A nanobody against a bacterial DUF2283 protein

A single phenylalanine stood out in this site, the only aromatic residue on a surface rich in isoleucine and leucine and dotted with charges. It belonged to our target, a bacterial DUF2283 domain-containing protein. All structures here were modeled, and every effect on binding is a prediction drawn from them.

The target: MKPQVKYNKNSNILSIKLSKKKSVDSEIKGNIVIDFDENGEIVNIEIMKINLNEFAKIQKLASLRDLVKV

The starting nanobody: QVQLQESGGGLVQPGGSLRLSCAASGSISDLVAIGWYRQDPGKGRELVALIILQIYIYYAGSVKGRFTISRDNAKNTVYLEMSSLKPEDTAVYYCNANKLSEDVGRQRFWGQGTQVTVSS

We numbered each chain sequentially, without an antibody scheme, and all mutations were in the binder. Initially, its framework Leu47 rested on that phenylalanine, Phe36, its CDR2 covered the target's aliphatic side chains, and its CDR3 reached the target's Pro3, Leu18 and Glu41.

The first design, Y58D with L100F, ranked far lower than the start. Tyr58 in CDR2 had lain against the target's Glu27, Lys29 and Ile34, and Leu100 in CDR3 against Pro3, Leu18 and Leu67. No reliable pose emerged, though an aspartate near Glu27 could plausibly have been repelled.

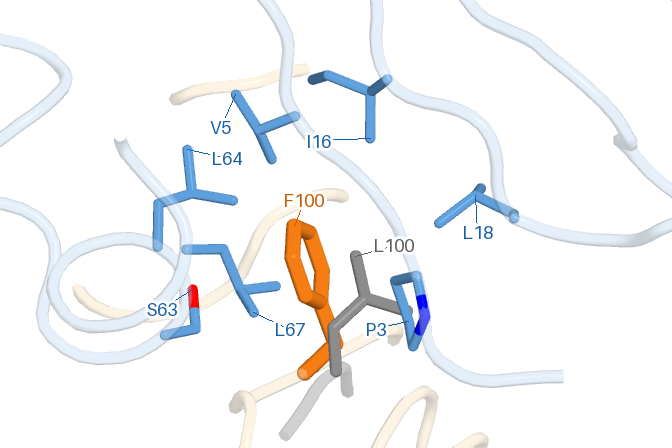
L100F near the target's Pro3, Leu18 and Leu67, with the old side chain gray, the new one orange and target residues blue. In every panel, a dashed line is a polar contact in that particular model; the description keeps to bonds found in a majority of the models.

Y56I, I57V and L100V together left the ranking about level. Tyr56 had covered the target's Ile47, Ile50 and Ile58, whereas isoleucine met Ile32 and Ile47. Position 57 still only grazed Ile32, and Val100 shifted to the target's Gln4. A new hydrogen bond from binder Tyr58 to Glu27 may have offset some losses. We kept the start.

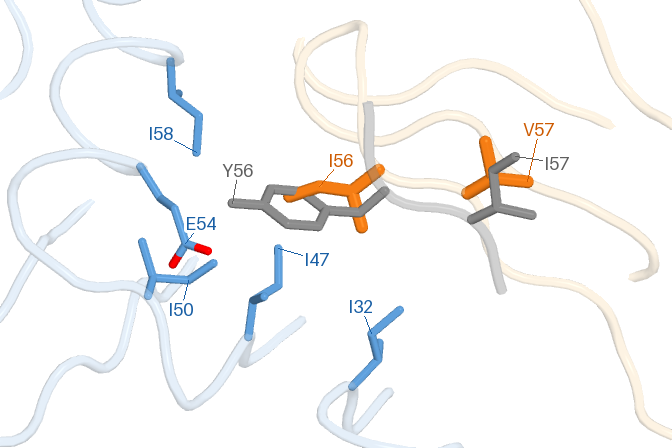
Y56I and I57V beside the target's Ile32, Ile47, Ile50 and Ile58.

The calculation strongly disfavored S29N, Y56N and Y58P. Asn29 in CDR1 brushed the target's Leu61, while the replacements for both tyrosines kept only glancing contact with the target's isoleucines. Losing two broad rings from a greasy surface was the likely cost.

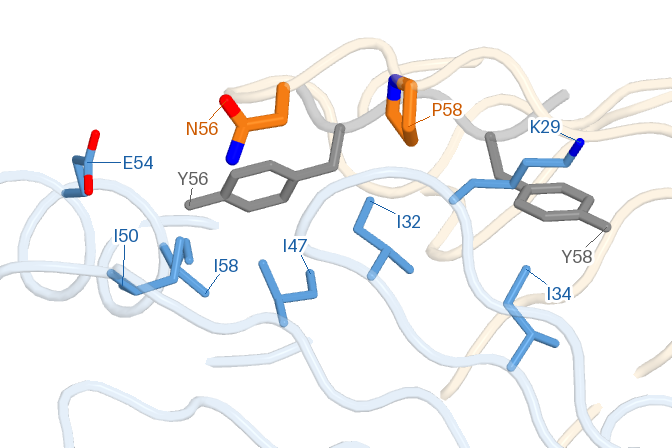
Y56N and Y58P with the target's Lys29, Ile32, Ile34, Ile47 and Ile50.

With L50M, Y58G and L100K, binding was predicted to be much weaker. Leu50 had touched the target's Ile42, but the variant could not be placed with confidence. Glycine removed the ring at 58 and lysine brought charge to a nonpolar patch, so either might have contributed.

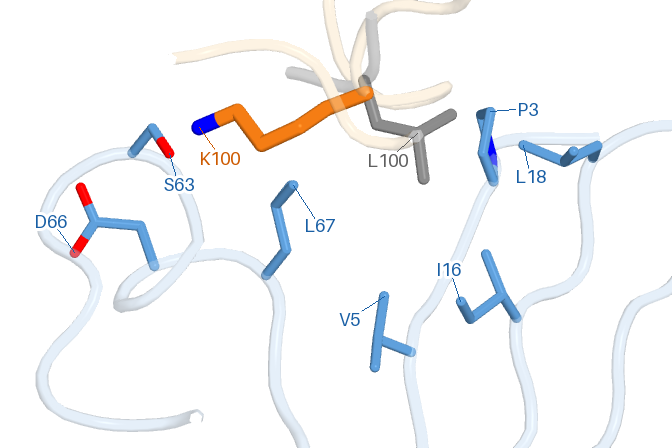
L100K laid onto the earlier pose, near the target's Pro3, Leu18 and Leu67.

I52L, L53F and R106S also ranked far lower. Leu52 kept the target's Ile32 and Ile45 but lost Ile47. Phe53 added Leu14, Ile47 and Leu61 to leucine's partners, Ile16, Ile58 and Leu64. Ser106 preserved arginine's hydrogen bond to the target's Leu18 backbone. The contacts did not explain so large a drop.

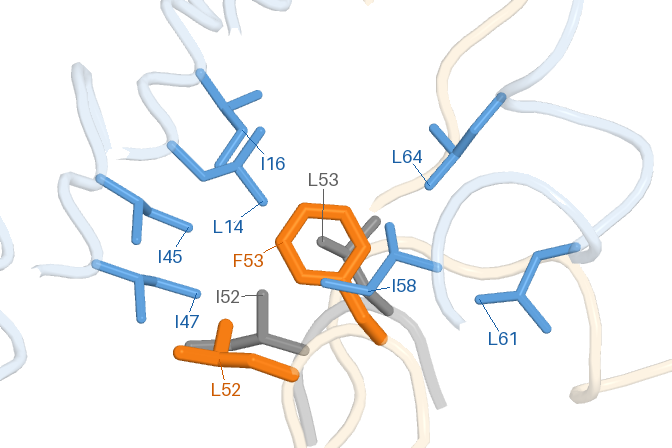
L53F and I52L among the target's Leu14, Ile16, Ile45, Ile47 and Leu64.

S29N with L100S made little predicted difference. Asn29 skimmed the target's Ala62 and Ser63, and Ser100 gave up leucine's packing. Binder Arg106 let go of Leu18, while binder Gln107 picked up Lys2 and Pro3, suggesting that CDR3 could rearrange around a small residue. The start remained the best design so far.

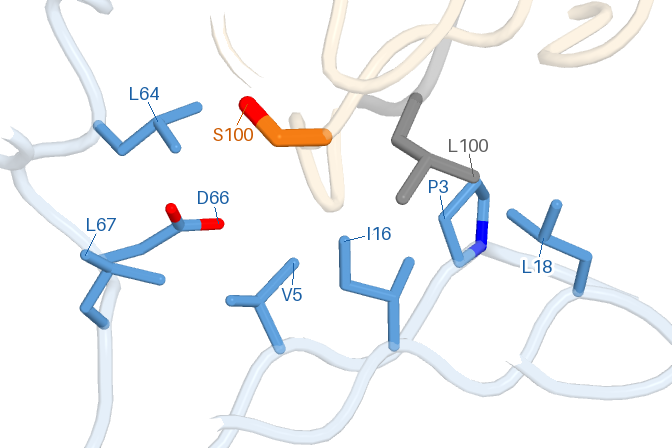
L100S near the target's Pro3, Leu64 and Asp66.

The pair S29D and A33L was favored by the calculation, and we carried both forward. Ala33 in CDR1 had made no lasting contact, but leucine reached the target's Ile45, plausibly filling hydrophobic space. Position 29 stayed free, although neighboring Asp30 gained a backbone hydrogen bond to the target's Ser63. Neither mutation could be credited alone.

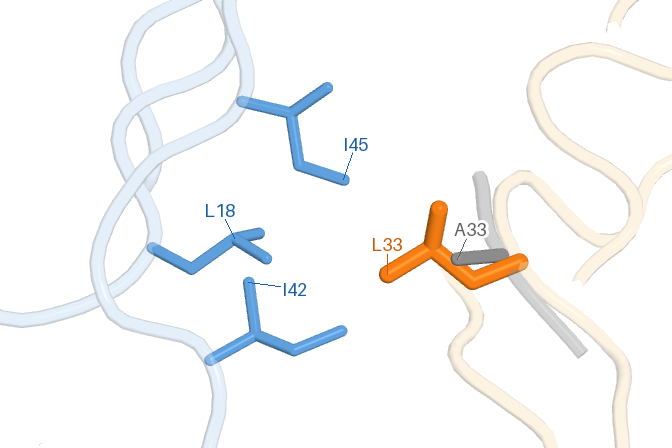
A33L beside the target's Leu18, Ile42 and Ile45.

Against this new best design so far, Y56G, Y58V and S101G ranked much lower. Gly56 abandoned the target's Ile47, Ile50 and Ile58. Val58 held Lys29 and Ile34 and added Ile32, but lost Glu27. Position 101 still just grazed Leu67. Binder Glu102 also approached the target's Asp66, so repulsion may have compounded the loss of the rings.

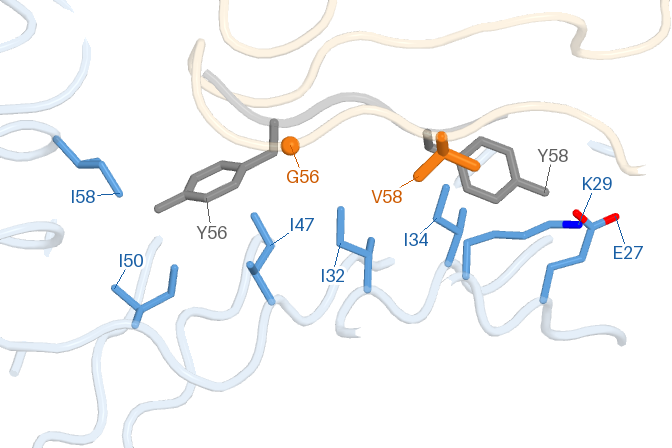
Y58V and Y56G facing the target's Glu27, Lys29, Ile34, Ile47 and Ile50.

L33R and I52V were predicted to bind far more weakly. Both original side chains had leaned on the target's Ile45, with Ile52 also on Ile32. The variant had no dependable pose, though burying a charge among isoleucines would be expected to be costly.

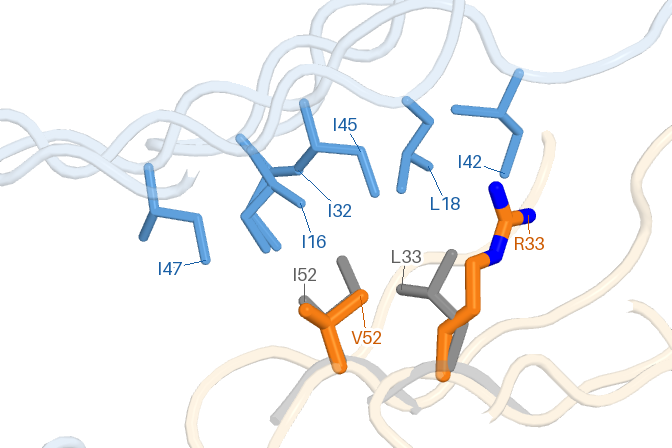
L33R and I52V laid onto the earlier pose, near the target's Ile32, Ile42 and Ile45.

Next came L53Y, L100F and R106Q, which were heavily disfavored. Tyr53 added the target's Leu14 and Ala62, Phe100 added Ile16, and Gln106 retained the bond to Leu18's backbone. Meanwhile binder Asp30, Val32 and Glu102 lost their holds on Ser63, Leu64 and Leu67. Perhaps the bulkier rings displaced that target loop.

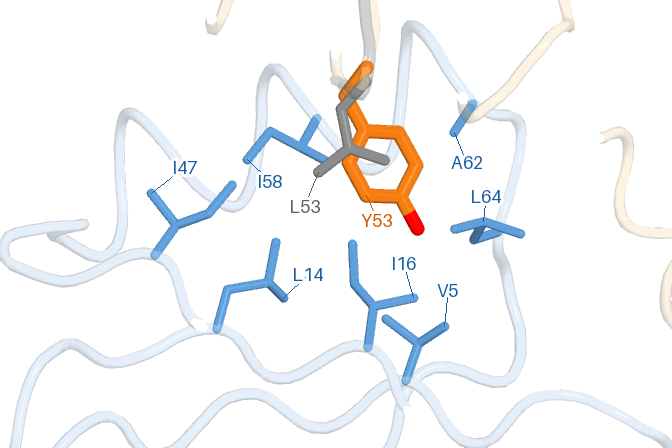
L53Y among the target's Leu14, Ile16, Ile58, Ala62 and Leu64.

L50Y with L53I ranked lower. Tyr50 settled against the target's Ile42, which leucine now only brushed, while Ile53 traded Ile16 for Leu61. Binder Tyr56 also slipped off Ile50. The branching of isoleucine may have suited position 53 less well, but this pair could not settle that.

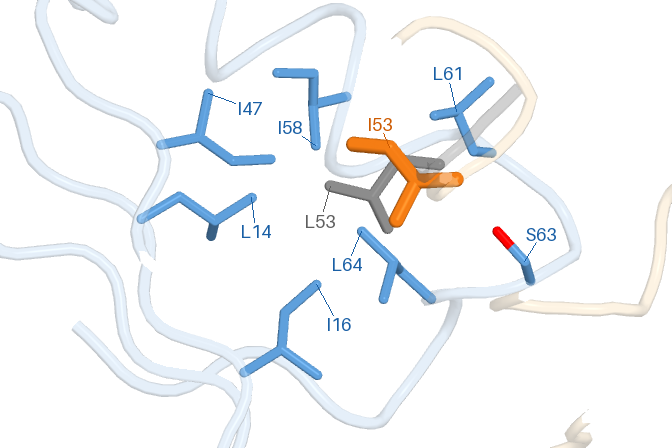
L53I near the target's Ile16, Ile58, Leu61 and Leu64.

I34L, I55E and V104R ranked higher and became the best design so far. None of the new side chains touched the target steadily, and of the old ones only Ile55 had grazed it, at Ile58. Binder Ile52 regained Ile47 while Leu53 lost Leu64, leaving the improvement unexplained.

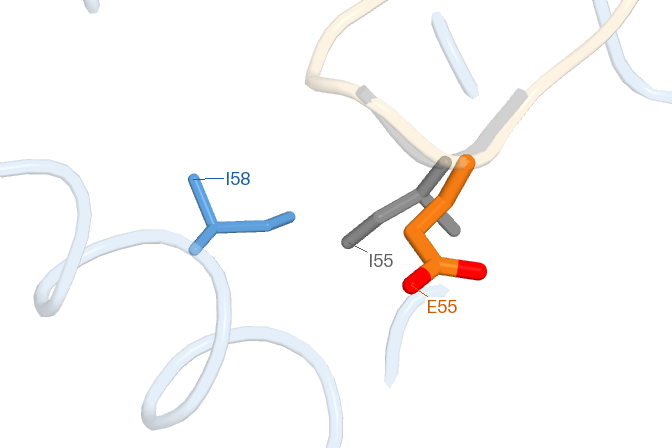
I55E beside the target's Ile58.

For D29S with R106Y, the prediction was much weaker binding. Ser29 lost a faint contact with the target's Leu61, and Tyr106 added Pro3 to arginine's contact with Leu18. Packing offered no clear reason, though both mutations removed a charge.

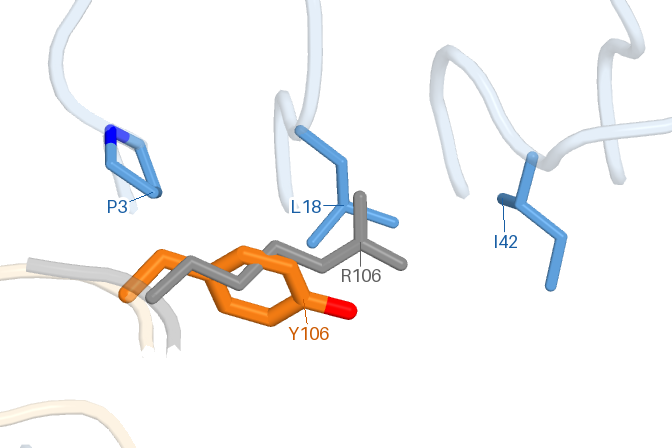
R106Y near the target's Pro3, Leu18 and Ile42.

E55I and K99R were predicted to bind more tightly, and both were kept. Where glutamate had found no partner, the restored isoleucine lay against the target's Lys57, Ile58 and Leu61, a good chemical match for that largely nonpolar patch. Binder Tyr56 gained a hydrogen bond to Glu54, while position 99 lost its slight touch on Ser63. The earlier gain may therefore have come despite I55E.

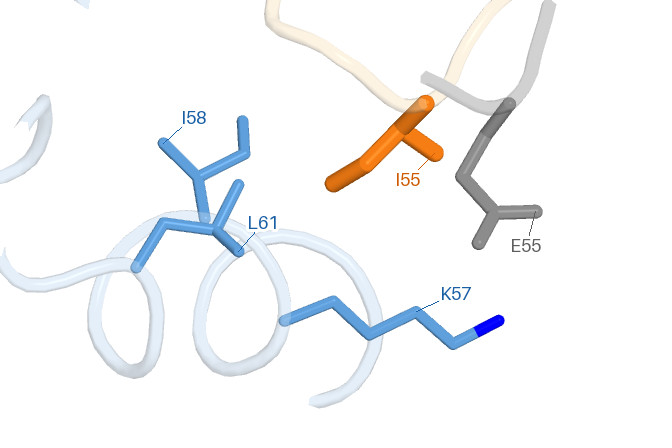
E55I against the target's Lys57, Ile58 and Leu61.

L53K and Y56N fell far below that design in the ranking. Leu53 had nestled among the target's Leu14, Ile16 and Leu64, and Tyr56 had combined hydrophobic cover with its bond to Glu54. The model found no trustworthy pose, probably because polar groups suited neither place.

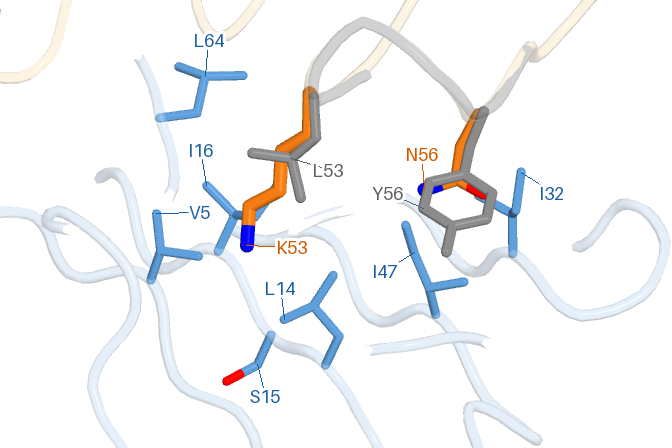
Y56N and L53K laid onto the earlier pose, near the target's Leu14, Ile16, Ile47 and Leu64.

The calculation came out strongly against I55E with R106W. Glu55 lost the target's Lys57, Ile58 and Leu61, and binder Tyr56 lost its bond to Glu54. Trp106 kept Leu18 and exchanged Pro3 for Ile16. Since Glu55 had appeared in an improved design, tryptophan may have borne much of the cost.

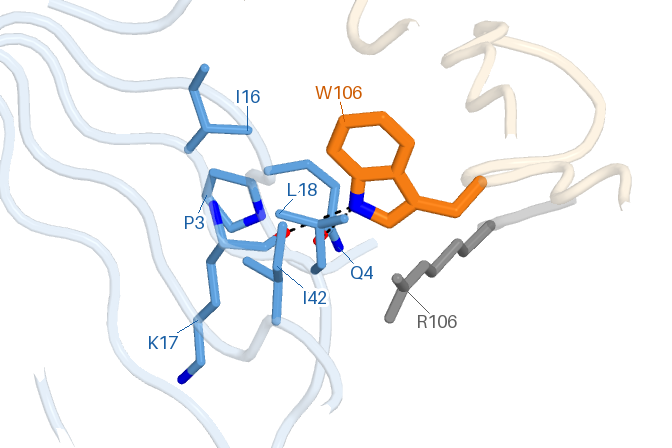
R106W near the target's Pro3, Ile16 and Leu18.

The best design overall was thus the one that introduced E55I and K99R. It differed from the start by S29D, A33L, I34L, K99R and V104R, ranked far higher, and had a confidently modeled interface.

Its sequence: QVQLQESGGGLVQPGGSLRLSCAASGSIDDLVLLGWYRQDPGKGRELVALIILQIYIYYAGSVKGRFTISRDNAKNTVYLEMSSLKPEDTAVYYCNANRLSEDRGRQRFWGQGTQVTVSS

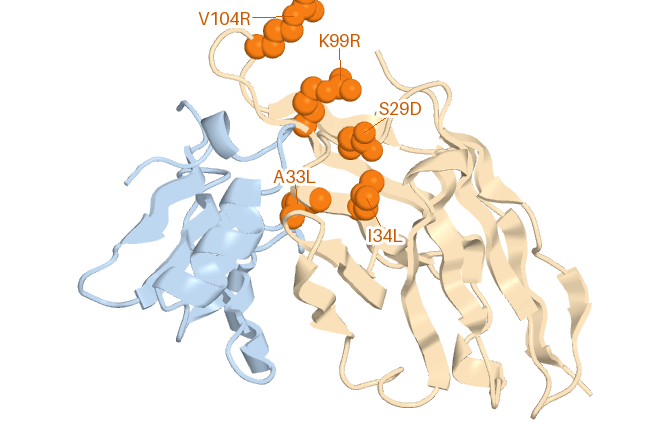
The final complex, with the target pale blue, the binder pale orange and side chains differing from the start as orange spheres.

So what did this target want? The predictions favored aliphatic binder residues on its hydrophobic face: Leu33 and Ile52 on Ile45, Leu53 among Leu14, Ile16 and Leu64, and Ile55 on Ile58 and Leu61. Leu47, never varied, still covered Phe36. They also favored tyrosines where nonpolar surface met charged residues, with Tyr56 spanning Ile47, Ile50 and Glu54, and Tyr58 spanning Glu27, Lys29 and Ile34.

In CDR3, the calculation preferred Arg106 beside the target's Pro3 and Leu18, while binder Glu102 and Arg108 formed salt bridges with Lys69 and Glu41. Leucine or something smaller was tolerated at 100, as was isoleucine at 56. Because mutations came in groups, the warnings remained inferences: the predictions argued against charge at 33, 53 or 100, aromatic bulk at 53 or 100, and replacing Tyr58 or Arg106, even when the substitute touched more of the target.